# Fitting a helical minibinder to CB1 cannabinoid receptor-interacting protein 1

How does a helix grip a surface where greasy strands sit among charged loops? It has to cover nonpolar side chains without burying an unpaired charge. That is the problem at this site on CB1 cannabinoid receptor-interacting protein 1 from Orbiculariae.

Here is the target: MSEKETQFQVTLGIKRDDGNAMVFYKVDGQRFENDNTIKMKVQTPYKFLLTIRPPQKIKIASAKGEELKMSSEEMSAEFSKYCYQWANNNIPITKKNRRLSFPLLLEIHNLGILELPLQLKFYQANDTTHSAWGKSLHHIEFDCVYKSGRSFVEILKTVYR

And here is the starting binder, 92 residues long: GDRDVDELMREAQALEEELEALAREPNFDEEDEERFRELSKRMQGLLEELRREQENVRDRRAYRRVNRLAQRVERFLDRFGFVFIRALRERQ

Backbone model:
């Protein structure tokens, strides 16, 4: 008798919500908890674009104790897509030599919690140089597995593209 | 400073244990919600205290230790903020 596994891939895009401007990231290596740091600006609205293949139902999304507002949902036989809005009202500019842990927490129907661990650095709102220095972030791929009997989803592999 | 890192760690553990116990309460009601908010506010205060200590520490090793504890507290707050949101949604 084998345990059931449910595998799926989550593709996460991050863009400004006041347009479709992409964000940038820097490879920090092993100096911080996460190898990659996503660059954002304070007082700037963002959206998280999630595509899940094969489809999974997201019931709740939150970040930093705040529930994220779903602005769109698309379900098909092959994938599910979600857009969540997030506006930074309370997170200040990240101090020099610091990084901010920013887990995106999702309740996946019938599977439990999926934590997408992000690491951010926030720049001043009018920054035109440092926040755009680095690689363009097209998306992040998370290979996920749920093992029967658990209340959470595991991430097997993460790739920044 | 006013308190050492070991004292702050013990306080964080005590608050974590209380919040975990509260999360296991059956029939999450308004009294549980008020207690959750109170404990979360105390944990937030602890995080702020850790960040202030981090700014005052001159030794690199001591800085990393304080930073790791602050990150632990911050991750705990994120996780239990989610649990709280879920509990409120289920009550409605």

Every structure and binding effect here is inferred by computation, not observed. Each mutant is built on the best design so far, the reference, and compared with it. Swaps are always in the binder, and the residues they touch are always the target's.

## The third helix and its flanks

We begin with R51S, Q71E and I85F. Binder Arg51 lies against target Arg98, Gln71 grazes Glu33, and Ile85 rests on Glu66 and Glu67. The combination is predicted to be strongly deleterious. No reliable pose emerges, so there are no new contacts to assign blame.

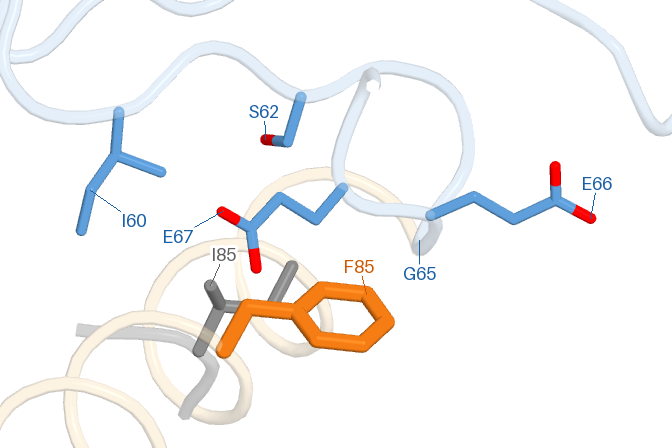
I85F near target Ile60, Glu66 and Glu67, with the old side chain gray, the new one orange and target residues blue. Each close-up shows one of several predicted models, with close polar atoms joined by dashes; the text counts only contacts that most of the models share.

The next mutant pairs I85F with R75N, replacing an arginine that forms a salt bridge to target Glu33. It scores far below the reference, again without a dependable pose. The shared phenylalanine may be too bulky here, although it is never tested alone.

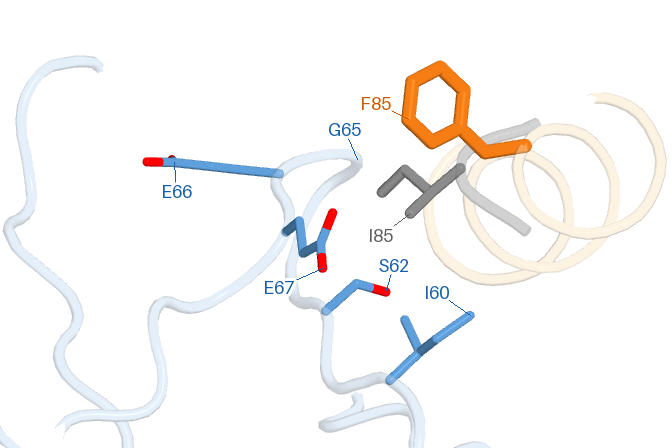
I85F, overlaid on the reference pose, near target Ile60, Glu66 and Glu67.

Now take R51P, R79K and R86K. Binder Arg51 touches Arg98, Arg79 brushes Leu105, Ile113 and Glu115, and Arg86 covers Ile60 while pairing with Glu107. The modelled interaction gets weaker. Lys86 keeps the salt bridge but leaves Ile60, and Pro51 makes no lasting contact. Proline may disturb the second helix, whose Glu55 loses target Lys95.

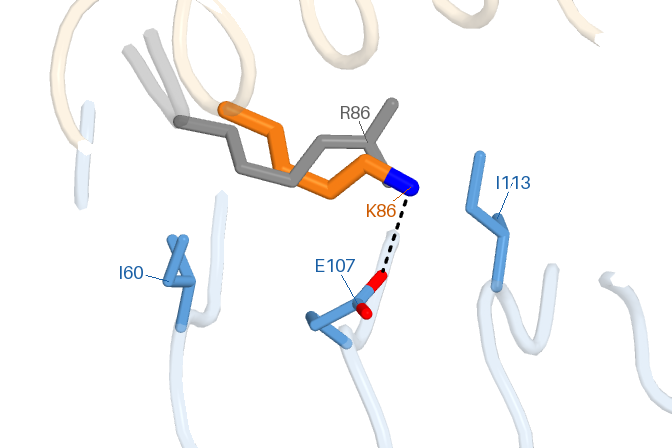
R86K beside target Ile60, Glu107 and Ile113.

With Q54L, E74K and D78S, we replace a glutamine that skims target Arg98 and two acids that pair with target Lys64; Asp78 also touches Pro103. This is predicted to weaken binding severely. The pose becomes uncertain, plausibly because Lys64 loses both partners and faces a positive charge.

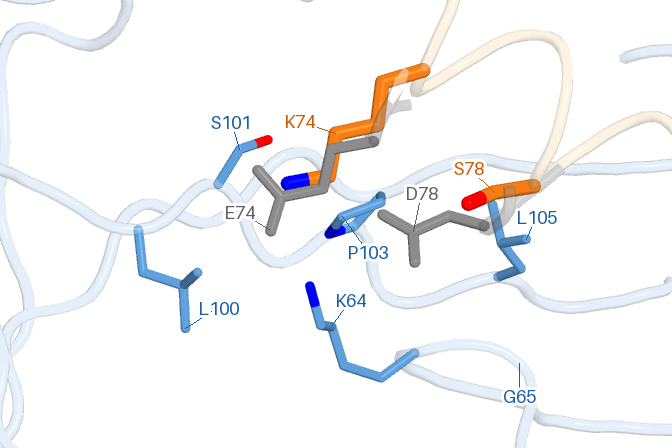
D78S and E74K around target Lys64, Ser101 and Pro103.

## Between the basic loops and the strands

R60Q and R64D change two binder arginines that have no steady partner. The mutant is superior by the score and becomes the reference. Asp64 forms a salt bridge with target Arg31, which Gln60 just reaches, and binder Gln54 and Tyr63 gain hydrogen bonds to Arg98. Less positive charge probably suits these basic loops.

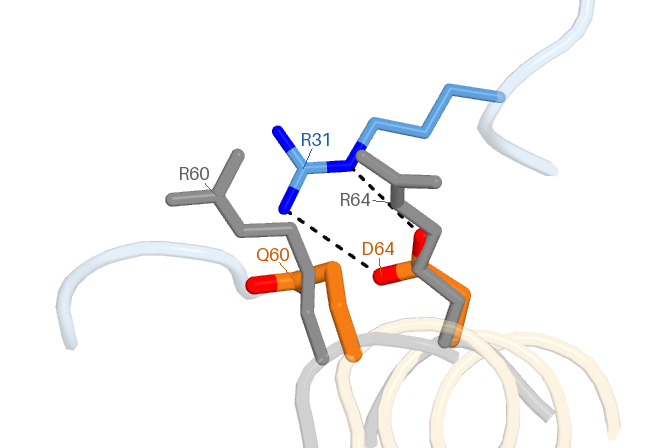
R64D and R60Q near target Arg31, with the previous binder overlaid on the new pose.

Consider Q71H with F82M. Binder Gln71 now hydrogen-bonds to Glu33, Ser101 and Gln119, while Phe82 covers the strand patch of Ile60, Leu105, Leu106, Glu107 and Ile113. The predicted effect is highly deleterious, and no trustworthy pose remains. Flexible methionine may fill that patch less well than a flat ring, but His71 could also be responsible.

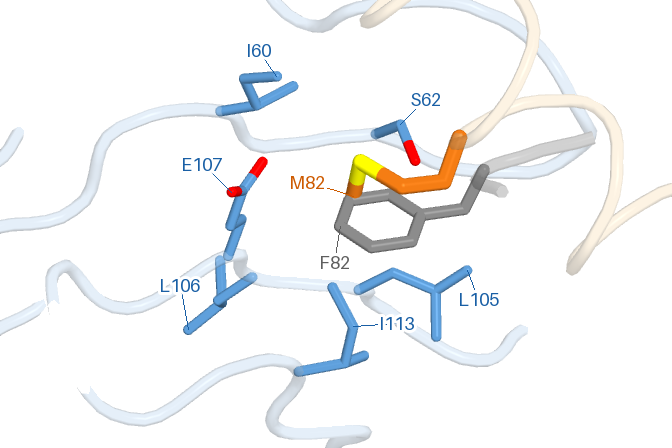
F82M among target Ile60, Leu105, Glu107 and Ile113.

Next come N67H and R86L. Binder Asn67 lightly touches Phe32 and the loop from Asn97 to Arg99; Arg86 still meets Ile60 and Glu107. The pair is predicted to be beneficial, and both swaps carry forward. His67 settles against Phe32 and Arg98 and hydrogen-bonds to the Arg99 backbone. Leu86 trades a salt bridge for packing on Glu107 and Ile113, perhaps extending the nonpolar cover beside Phe82.

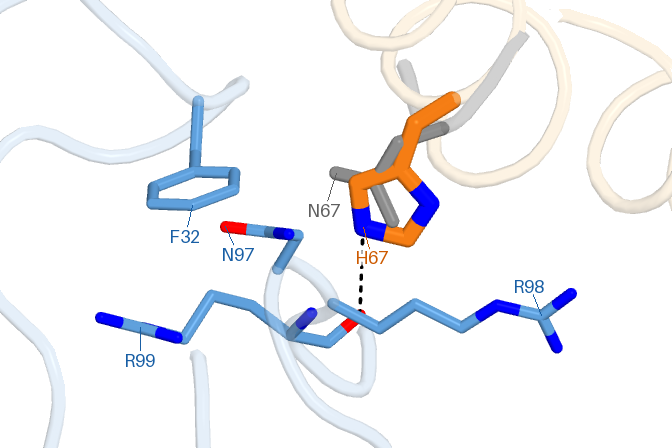
N67H beside target Phe32, Asn97, Arg98 and Arg99.

In R51F plus R89K, the outgoing Arg51 sits near the like charge of target Arg98, and Arg89 touches Ile60 and pairs with Glu67. The prediction is neutral, so the reference stays. Phe51 hardly reaches Arg98, and Lys89 keeps Ile60 but drops the salt bridge. Relieved repulsion may offset lost attraction.

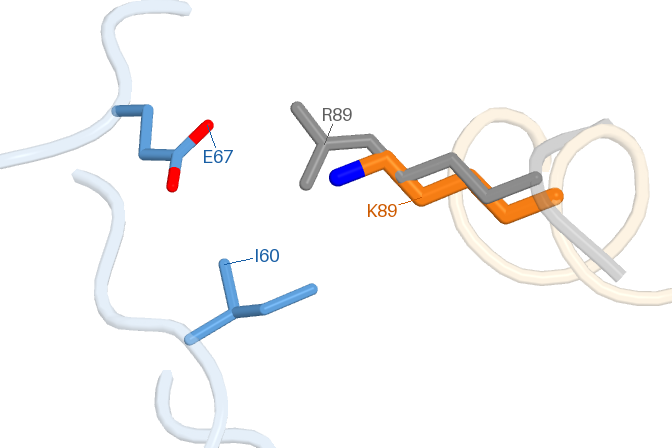
R89K near target Ile60 and Glu67.

What about E55D, R61E and R75Y? Binder Glu55 pairs with Arg98, Arg61 has no regular partner, and Arg75 spans Pro103, Glu115 and Pro117, with a salt bridge to Glu115. The modelled interaction gets much weaker. Asp55 keeps its pairing and Glu61 stays free, while Tyr75 leaves Pro117 and offers Glu115 a hydrogen bond without a countercharge. That loss may contribute, though the contacts hardly explain so large a drop.

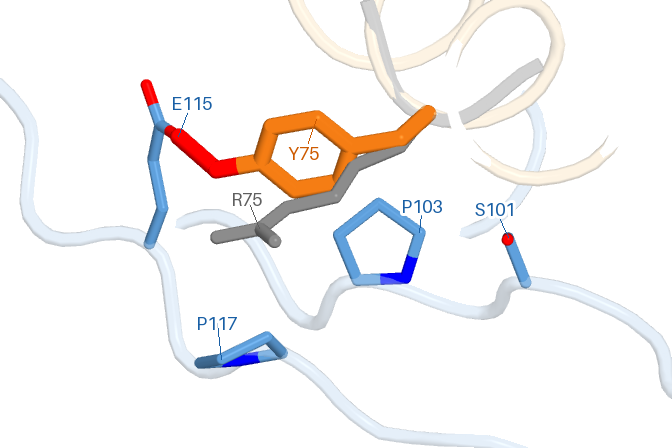
R75Y against target Pro103, Glu115 and Pro117.

## The strand patch and its neighbours

D78N and F82W alter the acid that meets target Lys64 and Pro103, and the ring on the strand patch, now also touching Ser62. This mutant is markedly inferior by the score. Without a credible pose, we can only suspect the missing charge, the larger ring, or both.

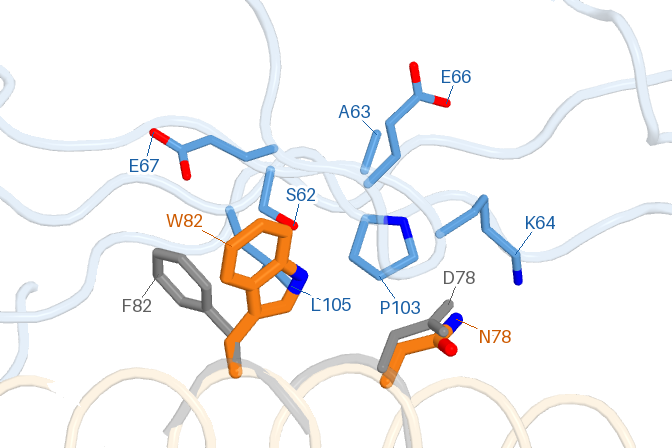
F82W and D78N, overlaid on the reference pose, near target Ser62, Lys64, Pro103 and Leu105.

Another mutant combines R68E and F82H. Binder Arg68 lies along Arg31, Phe32 and Glu33, hydrogen-bonding to the Arg31 backbone, and Phe82 occupies its usual patch. These swaps are predicted to weaken binding. The pose shifts and Glu68 loses contact, possibly repelled by Glu33. His82 hydrogen-bonds to Ser62 and Glu107, but a polar ring may be a poorer match for the surrounding leucines and isoleucines.

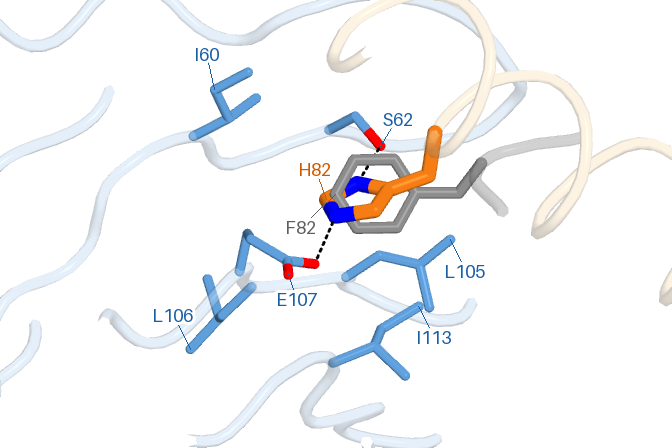
F82H among target Ile60, Ser62, Leu105, Glu107 and Ile113.

## The loop around target Arg98

Y63S comes with the reversion H67N. Binder Tyr63 rests on Asn97 and hydrogen-bonds to Arg98, while His67 touches Phe32, Arg98 and the Arg99 backbone. The mutant scores level with the reference and is not kept. Ser63 only grazes Asn97, but Asn67 reproduces the histidine's contacts, and binder Arg51 and Gln54 gain bonds to the loop. Neither ring seems essential, which hints that Leu86 contributed to the earlier gain.

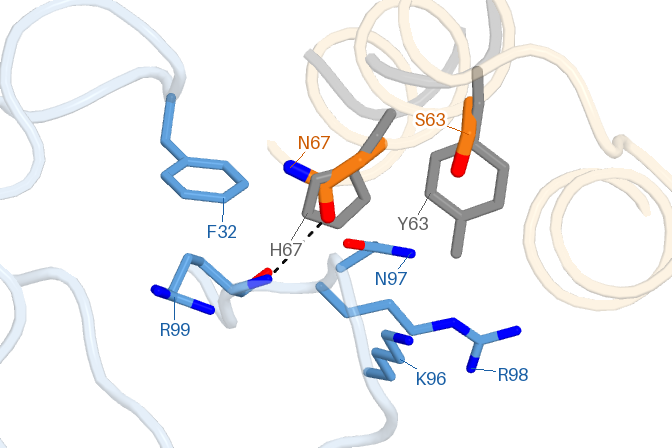
H67N and Y63S beside target Phe32, Asn97, Arg98 and Arg99.

Now we try Q71F, I85M and R89K. Binder Gln71 hydrogen-bonds to the Glu33 backbone and Gln119, Ile85 has no persistent contact, and Arg89 meets Ile60 and Glu67. The trio is predicted to strengthen binding and gives us a new reference. Phe71 nestles among Glu33, Arg99, Leu100, Ser101 and Gln119. Met85 makes only glancing contacts, and Lys89 does what arginine did. The ring's broader packing is the likeliest cause, though it is not isolated.

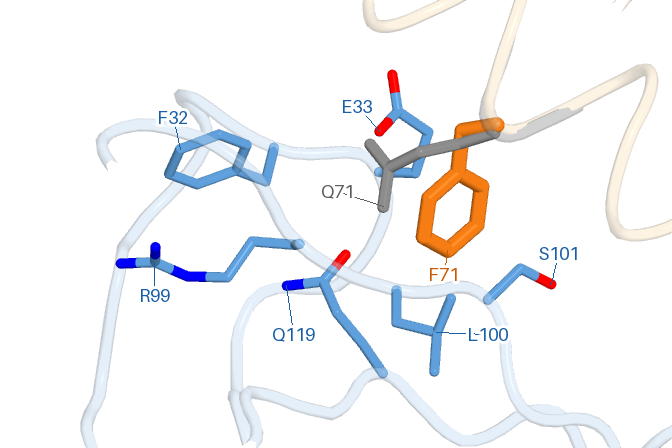
Q71F among target Glu33, Arg99, Leu100, Ser101 and Gln119.

## The charged rim

E55K, R79Y and F82Y replace an acid paired with target Lys95 and Arg98, an arginine paired with Glu115, and the ring on the strand patch. The result scores well below the reference, by a wide margin, and has no settled pose. Charge reversal, a lost salt bridge and a hydroxyl on a greasy surface are all plausible causes.

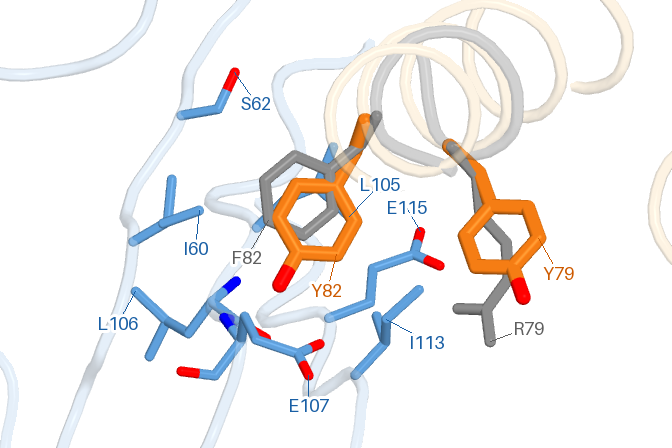
F82Y and R79Y, overlaid on the reference pose, near target Ile60, Leu105, Ile113 and Glu115.

R68L, D78E and R79G change binder residues that form salt bridges with Glu33, Lys64 and Glu115, respectively. Predicted binding weakens sharply, and the model cannot place the binder with confidence. Glu78 keeps its charge but changes its reach, two positive charges vanish, and glycine may loosen the helix.

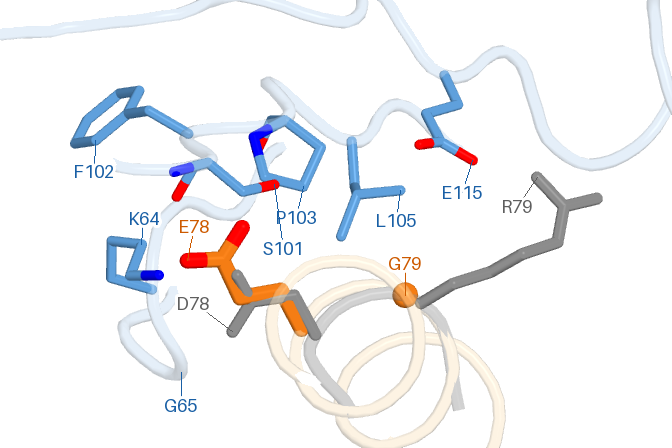
D78E and R79G, overlaid on the reference pose, near target Lys64, Pro103 and Glu115.

Then there is E16I with R51F. Binder Glu16, on the first helix, has no stable target contact; Arg51 now lies against Arg98 and shares a backbone hydrogen bond with it. The mutant is inferior by the score. Ile16 remains uninvolved. Phe51 still touches Arg98, but that hydrogen bond disappears, as do the contacts of binder Gln54 and Glu55 with Arg98. R51F appeared in a neutral mutant earlier, so its cost may depend on this network, or Ile16 may act indirectly.

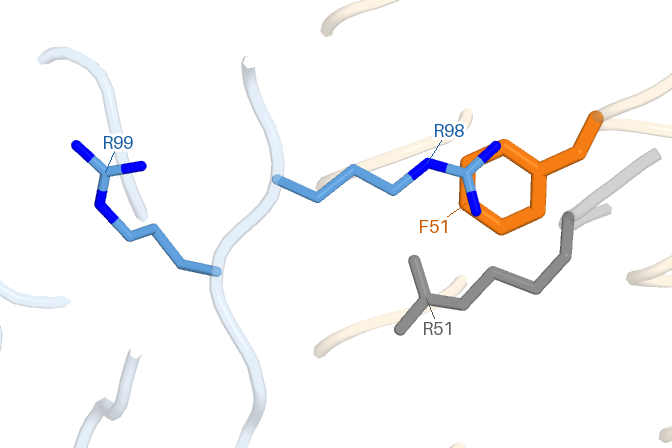
R51F beside target Arg98 and Arg99.

## The whole interface

The best design carries R60Q, R64D, N67H, Q71F, I85M, R86L and R89K. It scores far above the start, with a confidently predicted interface.

Its sequence is: GDRDVDELMREAQALEEELEALAREPNFDEEDEERFRELSKRMQGLLEELRREQENVRDQRAYDRVHRLAFRVERFLDRFGFVFMLALKERQ

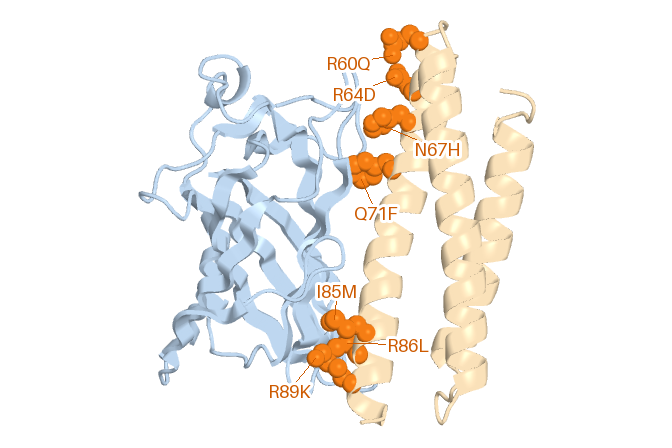
The final complex, with the target pale blue, the binder pale orange and side chains that differ from the start as orange spheres.

The predictions favor a third helix with nonpolar anchors: Phe82 and Leu86 on the strands around target Ile113, and Phe71 beside target Leu100. Around these, they favor complementary charges. Binder Asp64 faces Arg31, Glu74 and Asp78 face Lys64, Arg68 faces Glu33, Arg75 and Arg79 face Glu115, and either lysine or arginine at 89 faces Glu67. On the second helix, Glu55 pairs with Lys95 and Arg98. Binder position 67 accepts histidine or asparagine, each reaching the Arg99 backbone.

The predictions argue against replacing binder Phe82 or Asp78, putting phenylalanine at 85 or proline at 51, and removing or reversing the paired charges of Glu55, Arg68, Glu74 and Arg75. Each of those warnings rests on swaps made in combination.